User: The target is a DUF6265 domain-containing protein from Alphaproteobacteria.

Target sequence: MRVTLAALALATTLTAPALAGDLDFMTGHWTSGPGPQVTEEIWTDGHGGLFLGVNRTLVDGEARAFEYLRIVWNDAGEGEYCAQPNGGPATCFRLVETGDSHAVFENAEHDFPQRIRYSRDEDTLTATISDMSGEQSFSFVWTRVTD

Starting minibinder: MLEEFLQKFFEVAHNGDSTQDDAADLAREFAEEGSDEEKEEAKELLEENPNVSEEKAEELIEELELVGEDGAPGGELFPQLFHYFAKIGEKLSQ

The two are predicted to dock like this:
Amino acid sequence: MRVTLAALALATTLTAPALAGDLDFMTGHWTSGPGPQVTEEIWTDGHGGLFLGVNRTLVDGEARAFEYLRIVWNDAGEGEYCAQPNGGPATCFRLVETGDSHAVFENAEHDFPQRIRYSRDEDTLTATISDMSGEQSFSFVWTRVTD
Amino acid sequence: MLEEFLQKFFEVAHNGDSTQDDAADLAREFAEEGSDEEKEEAKELLEENPNVSEEKAEELIEELELVGEDGAPGGELFPQLFHYFAKIGEKLSQ
Repeated sequence: MRVTLAALALATTLTAPALAGDLDFMTGHWTSGPGPQVTEEIWTDGHGGLFLGVNRTLVDGEARAFEYLRIVWNDAGEGEYCAQPNGGPATCFRLVETGDSHAVFENAEHDFPQRIRYSRDEDTLTATISDMSGEQSFSFVWTRVTD
Repeated sequence: MLEEFLQKFFEVAHNGDSTQDDAADLAREFAEEGSDEEKEEAKELLEENPNVSEEKAEELIEELELVGEDGAPGGELFPQLFHYFAKIGEKLSQ
């Protein structure tokens, strides 16, 4: 009887929706520095299903730009990443993939970027922005600020 | 030379290891070394894309000049500048 396990596996093939805990890898204070140009990204934990974040750009220690960031889940359990560059209008991207220490957000109707991939390896956080194909891209690479 | 900078943008955009600093360094070099005539030609090339209005092209050239003055990209316009310059560079590399 070598096939009875296959029948039980079919009942468990449903993919669980992405949960706020799947994004805990992003929590922290992240910096590209030191250097004459420094970008930073800061993320809260996801308490209450809400991550709050900010991005800040410094040149020679002076503030040059910022973005308000958030990740929220709607009533249908769908995650959404929204950015407000310099506090302006929000551009939002749907959470489409999570895995061990990575997440992908997409908006195919946005001009560019259309995809934002966050990934973490130990104390390095990388955000890669791209078109939907992934062929045109560049990355932000940050180290976790300790203390 | 405008054509050379645009081809370099294409190369940076399709190098899977490029960072924002790589793209910004290229933009800064062109902002500092390019003539007013080359920047106007760049604006005209941007306007050839149907997704780029005259107003958008003006904003993108202003972002390029701010990168030259400030030494760093300052918002959502830089990814779009990078994107559209890379598309022009792709056509020139054809």

Reply: The structures and binding effects that follow are plausible, but they are predictions, not measurements.

User: Binder Ala13 and Gln20 pair backbones with target Ser137 and Ser139. Gln20 also touches target Phe138 and Phe140, and binder Asp21 hydrogen-bonds to target Gln37. With Ala13 to Met, Gln20 to Tyr and Asp21 to Gln, is binding tightened or loosened?

Reply: Tightened, by the predictions, making this the working design. The backbone bonds survive, Met13 packs against target Phe112, Gln136 and Phe138, and Tyr20 adds target Thr39, while Gln21 only grazes Gln37. Fuller coverage of this aromatic patch probably helps, though the credit cannot be divided.

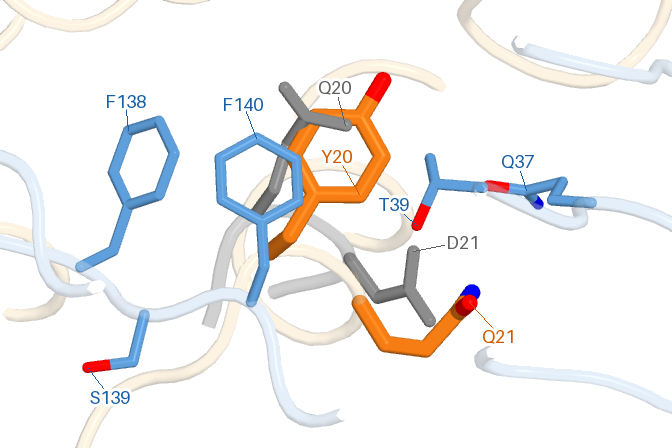
Gln20 to Tyr and Asp21 to Gln, old side chains gray and new orange, with target Gln37, Thr39, Phe138 and Phe140 in blue. Only one of the repeated predictions is pictured each time, with dashes for its possible hydrogen bonds; the description keeps to bonds found in a majority of the models.

User: Binder Gly71, in a loop, brushes target Gln37, while Gly16, Glu55 and Leu66 have no lasting contact. True or false: Gly16 to Pro, Glu55 to Asp, Leu66 to Phe and Gly71 to Ala strengthen binding.

Reply: True, predicted binding improves, and all four are kept. The binder repositions, with Ala71 skimming target Thr39, Thr57 and Phe140, and binder Ala72 meeting target Asn55. The replacements make little contact, so losing flexible glycines may help by steadying the loops.

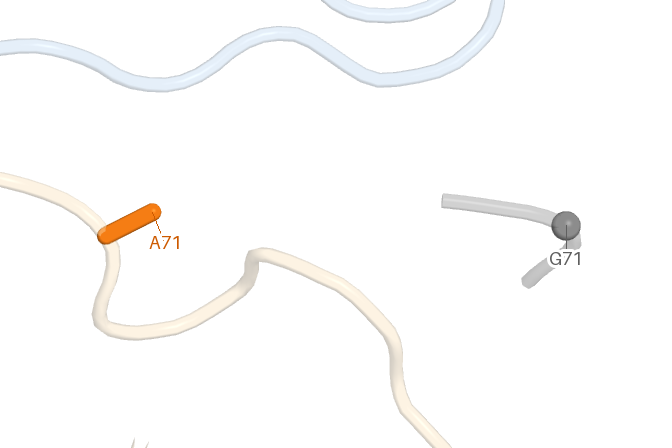
Gly71 to Ala in the binder.

User: In that loop, Ala72 touches target Asn55 and Glu67, Pro73 rests on target Ala127, Phe140 and Trp142, and Gly75's backbone bonds to Glu67. Can you tell me how binding shifts, if at all, with Ala72 to Gly, Pro73 to Val and Gly75 to Ser?

Reply: It shifts sharply downward in the prediction. Those contacts vanish, and Val73 merely brushes target Thr57. Proline's rigid ring likely suits the aromatic surface, although it is not changed alone.

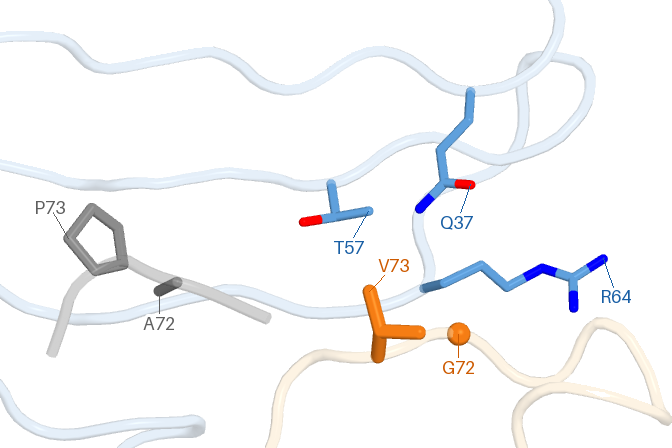
Pro73 to Val and Ala72 to Gly, with target Gln37, Thr57 and Arg64.

User: Thinking about Val12 to Ile, His14 to Lys and Leu92 to Arg for the binder. Val12 grazes target Ser137, His14 lies against target Glu135 and Gln136, and Leu92 makes no contact. Worth it?

Reply: Probably not; binding is predicted to fall. Ile12 and Arg92 add no contact, and Lys14 hardly reaches Glu135. Histidine's ring may fit there better than a flexible lysine, despite lysine's complementary charge.

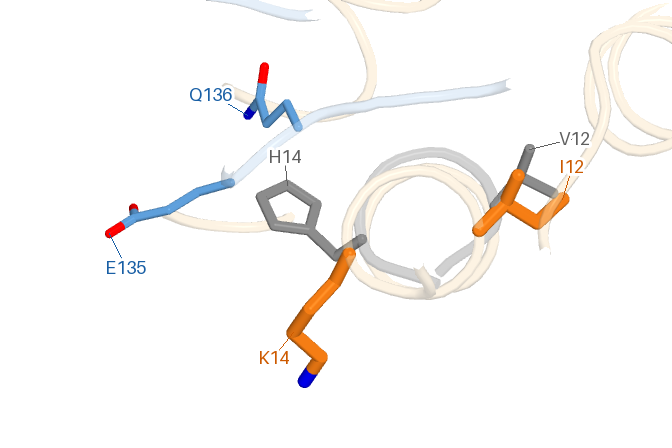
His14 to Lys and Val12 to Ile, with target Glu135 and Gln136.

User: Binder Glu69 touches target Arg64, Ala72 target Asn55 and Glu67, Glu76 target Thr91 and His110, and Ala86 faintly target Gln136. Do Glu69 to Ile, Ala72 to Leu, Glu76 to Arg and Ala86 to Ser tighten or loosen binding?

Reply: They loosen it greatly, as modelled. The binder moves, Ile69 and Leu72 meet Arg64, Arg76 meets target Pro85, and Ser86 bonds to Gln136. Binder Pro73 leaves target Ala127 and Phe140, suggesting that the loop is unseated.

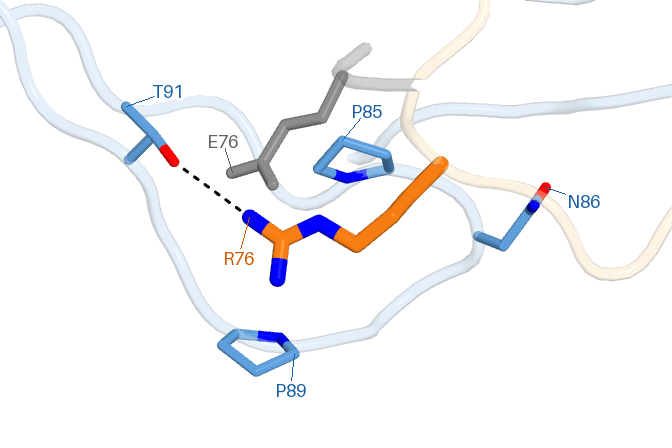
Glu76 to Arg, with target Pro85, Asn86 and Thr91.

User: Phe10, in the binder's first helix, has no stable target contact. True or false: Phe10 to Lys strengthens binding.

Reply: True, computed binding improves, and this becomes the working design. Lys10 makes no contact either. Elsewhere, binder Tyr20 and Ala24 reach target Gln37, and binder Arg28 forms a salt bridge with target Asp60. The effect seems indirect, with no clear cause.

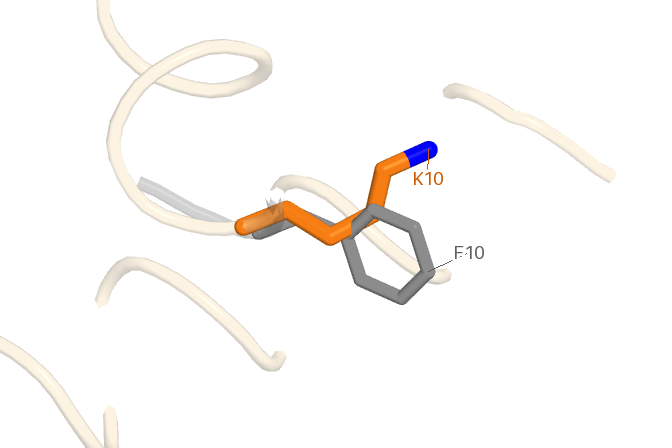
Phe10 to Lys in the binder.

User: Binder Tyr20 covers target Gln37, Thr39, Phe138 and Phe140, and Gln80 bonds to target Phe112's backbone. Glu69 skims target Arg64 and Ala65, and Ala86 target Gln136. How does binding shift, if at all, with Tyr20 to Lys, Glu69 to His, Gln80 to Asn and Ala86 to Leu?

Reply: Steeply downward, the predictions say. No reliable bound arrangement emerges, so the new contacts are unknown. Putting a charge against the target's phenylalanines is one plausible cost.

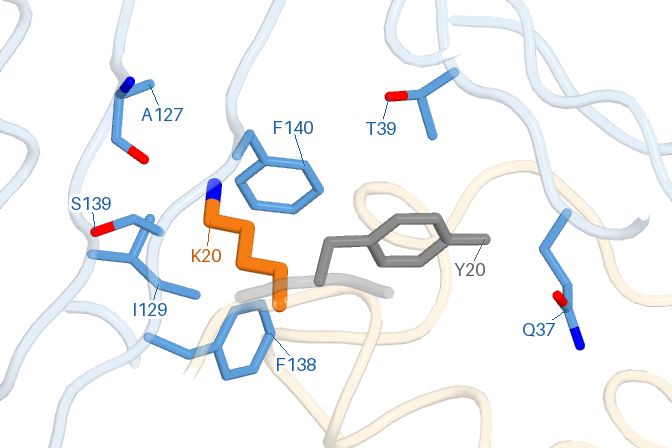
Tyr20 to Lys, with target Thr39, Phe138 and Phe140.

User: Thinking about His14 to Ser alone. In the working design, this histidine only brushes target Glu135 and Gln136. Worth it?

Reply: Probably not; weaker binding is expected. Ser14 grazes just Glu135, while binder Tyr20 loses target Thr39 and binder Ala24 loses target Gln37. Histidine may help position the neighbouring part of the interface.

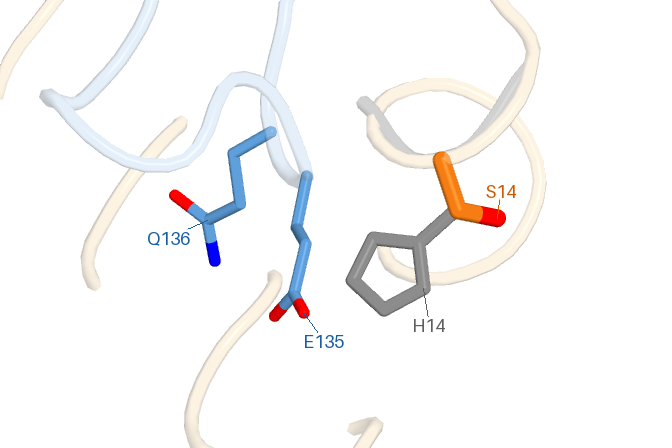
His14 to Ser, with target Glu135 and Gln136.

User: Binder Arg28 pairs with target Asp60, Pro79 sits on target Phe112 and Ile129, Ala86 grazes target Gln136, and Phe66 has no steady partner. With Arg28 to Val, Phe66 to Ser, Pro79 to Phe and Ala86 to Leu, is binding tightened or loosened?

Reply: Much loosened, by the look of the predictions, and the binder cannot be placed with confidence. Extra bulk at 79 and 86 may crowd the interface, and valine cannot keep the salt bridge.

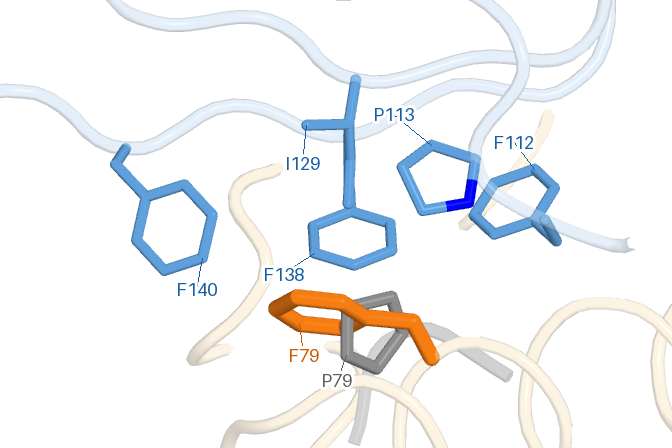
Pro79 to Phe, with target Phe112, Ile129 and Phe138.

User: Binder Pro79 still sits on target Phe112 and Ile129, Phe82 skims target Phe138, and Glu11 makes no contact. True or false: Glu11 to Ala, Pro79 to Asn and Phe82 to Ala strengthen binding.

Reply: True, modelled binding improves, and the working design takes all three. Asn79 and Ala82 keep the same partners. Binder Gly68, Asp70 and Ala86 gain target Gln37, Ala65 and Gln136 respectively, though binder Met13 and Tyr20 shed some packing. The helix carrying 79 and 82 may settle more comfortably, but no single replacement can be credited.

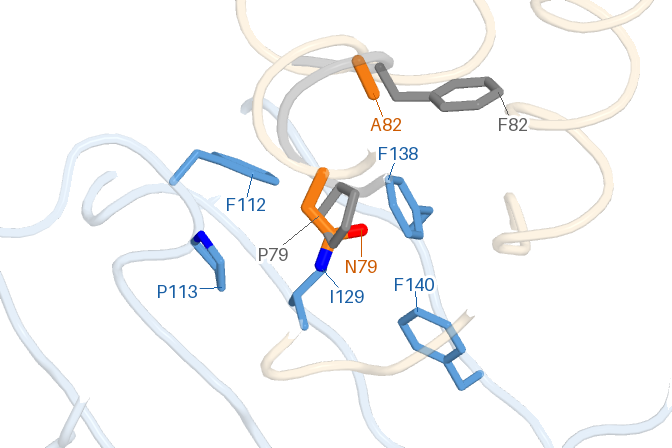
Pro79 to Asn and Phe82 to Ala, with target Phe112, Ile129 and Phe138.

User: Binder His14 touches target Glu135, and the backbones of Gly68 and Ala71 bond to target Gln37 and Thr57. Could you say how binding shifts with His14 to Lys, Gly68 to Asp and Ala71 to Gly?

Reply: It is predicted to shift far downward. The binder moves, both bonds disappear, Lys14 scarcely meets Glu135, and binder Glu69 loses its salt bridge to target Arg64. The loop's shape probably depends on where its glycines fall.

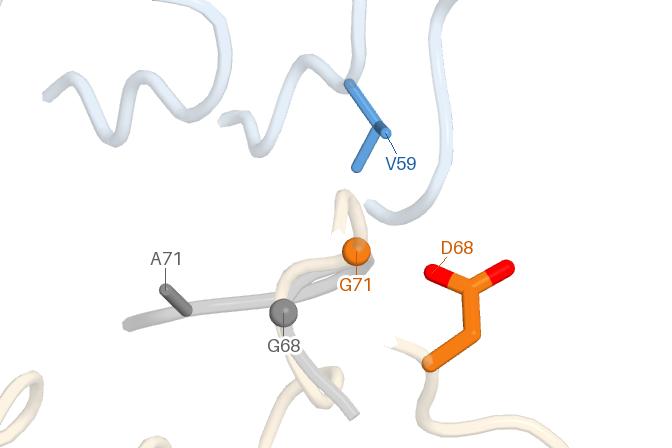
Ala71 to Gly and Gly68 to Asp, with target Val59.

User: Thinking about Met13 to Leu, His83 to Phe, Lys87 to Gln and Gly89 to Ala. Met13 touches target Phe112 and Phe138, His83 touches Phe112 and hydrogen-bonds to target Gln136, Lys87 grazes Gln136, and Gly89 has no partner. Worth it?

Reply: Probably not; a large loss is predicted. Leu13 trades Phe112 for Gln136, and Phe83 keeps the packing without the hydrogen bonds. Gln136 likely favors a polar ring, though other replacements may share the blame.

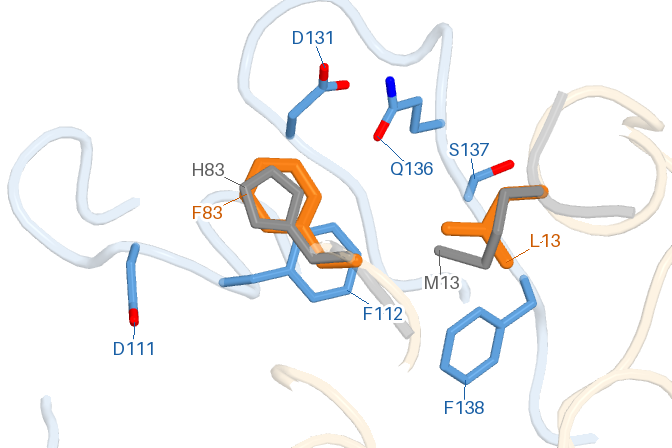
Met13 to Leu and His83 to Phe, with target Phe112, Gln136 and Phe138.

User: Binder Ser18 pairs backbones with target Ser139, Ala72 touches target Asn55 and Glu67, Phe78 target Phe138, and His83 target Phe112 and Gln136. With Ser18 to Asp, Ala72 to Ile, Phe78 to Tyr and His83 to Ser, is binding tightened or loosened?

Reply: Severely loosened in the prediction, with no dependable structure to inspect. Crowding at 72 and removal of the histidine ring would both fit earlier designs, but remain guesses.

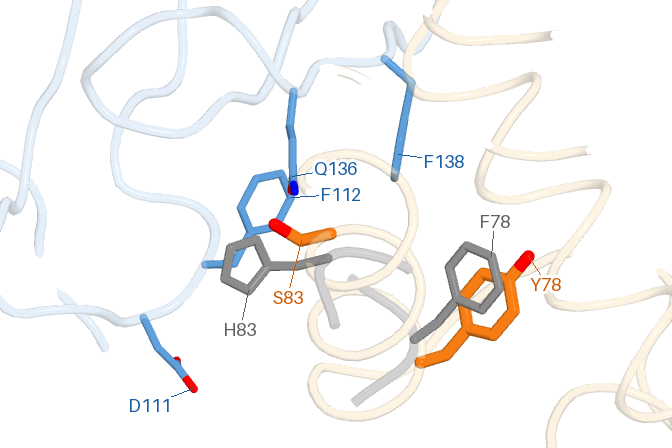
His83 to Ser and Phe78 to Tyr, with target Phe112, Gln136 and Phe138.

User: Binder His14, Ala23 and Gln80 rest against target Glu135, Phe138 and Asp111 respectively. True or false: His14 to Asn, Ala23 to Ile and Gln80 to Asn strengthen binding.

Reply: False; predicted binding gets far weaker, and the binder's placement becomes uncertain. Beyond the loss of histidine, isoleucine may be too large beside Phe138, and Asn80 too short for its partner.

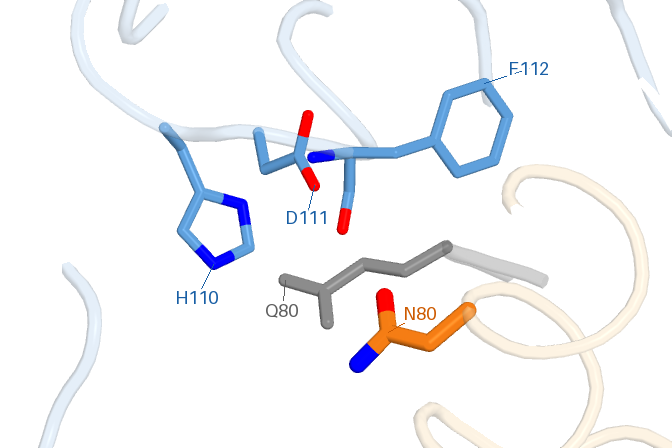
Gln80 to Asn, with target His110, Asp111 and Phe112.

User: Binder His14 still touches target Glu135, Ala71 bonds to target Thr57, and Gly89 makes no contact. How does binding shift, if at all, with His14 to Lys, Ala71 to Gly and Gly89 to Ala?

Reply: Strongly downward, as computed. Lys14 only skims Glu135, Gly71 loses contact and the binder moves. Binder Gly68 loses its bond to target Gln37 even though it is unchanged, which suggests that Ala71 braces the loop.

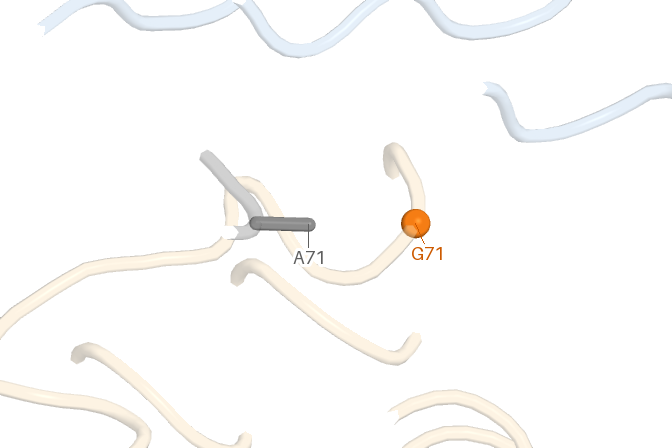
Ala71 to Gly in the binder.

User: Thinking about Met13 to Ala, Tyr20 to His and Asp70 to Leu. Met13 covers target Phe112 and Phe138, Tyr20 target Phe138 and Phe140, and Asp70 touches target Ala65 and bonds to target Asn86, near the target's like-charged Glu67. Worth it?

Reply: Probably not; binding is predicted to fall a long way. His20 keeps tyrosine's partners, but Ala13 loses Phe112 and Leu70 just brushes target Thr57. Lost packing and loop bonds seem to outweigh any relief from charge repulsion.

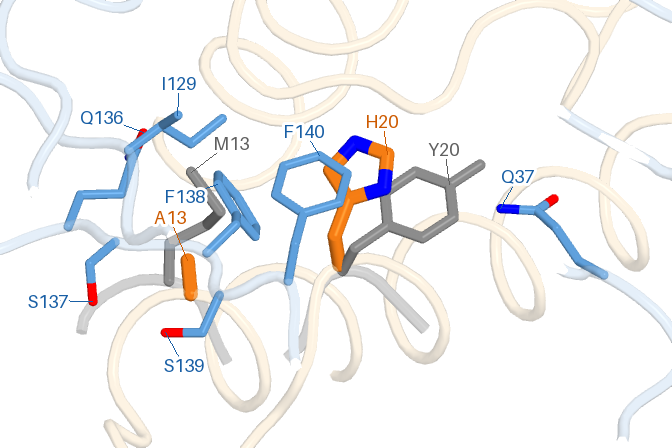
Met13 to Ala and Tyr20 to His, with target Gln136, Phe138 and Phe140.

User: Binder Asn15 grazes target Ser137, Tyr20 covers target Phe138 and Phe140, and Gly74 lies lightly against target Glu67, Tyr81, Ala83, Pro85 and Ile116. Do Asn15 to Ser, Tyr20 to Phe and Gly74 to Met tighten or loosen binding?

Reply: They loosen it greatly, by the predictions. Ser15 and Phe20 keep the same partners, but Met74 ends up skimming target Ala65 and Asn86 as the binder moves and loses contacts at 68 to 70. The glycine's niche probably lacks room for methionine.

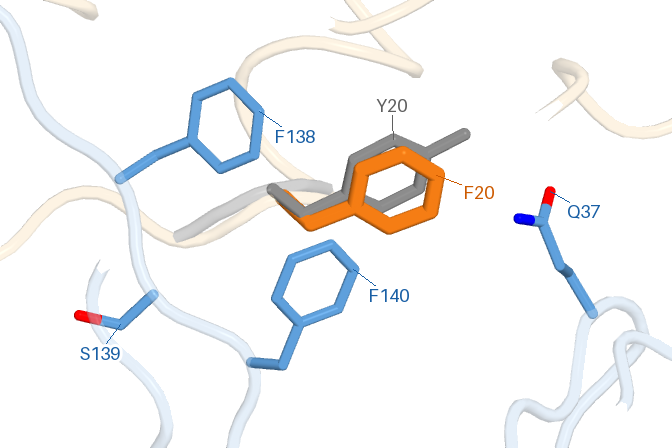
Tyr20 to Phe, with target Gln37, Phe138 and Phe140.

User: Which design is best overall?

Reply: The working design, predicted to bind far better than the start. It carries Lys10, Ala11, Met13, Pro16, Tyr20, Gln21, Asp55, Phe66, Ala71, Asn79 and Ala82.

Its sequence: MLEEFLQKFKAVMHNPDSTYQDAADLAREFAEEGSDEEKEEAKELLEENPNVSEDKAEELIEELEFVGEDAAPGGELFNQLAHYFAKIGEKLSQ

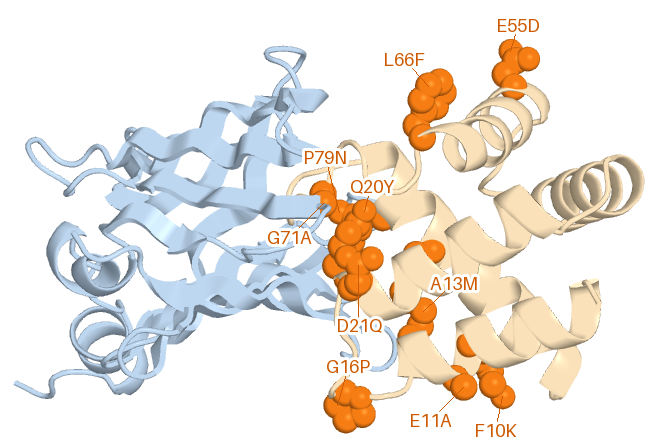
The final complex, target pale blue and binder pale orange, with side chains that differ from the start as orange spheres.

User: What does this target want from a binder?

Reply: The predictions favor covering target Phe112, Phe138 and Phe140 with nonpolar or aromatic side chains, here binder Met13, Tyr20 and Phe78, beside compact ones at 23 and 79. Backbone bonds from binder 13, 18 and 20 hold the target strand at Ser137 and Ser139. At the polar rim, they favor binder His14 against target Glu135, His83 bonding to target Gln136, and Gln80 and Tyr84 against target Asp111.

They also favor a closely fitted binder loop, with Gly68 and Gly74, acidic 69 and 70 for target Arg64 and Asn86, alanines at 71 and 72, and Pro73 on target Phe140 and Trp142. They discourage replacing His14 or His83, a charge at 20, glycine at 71, and bulk at 23, 72, 74, 79 or 86. Only the warning about His14 rests on an isolated replacement; the others are inferred from combinations.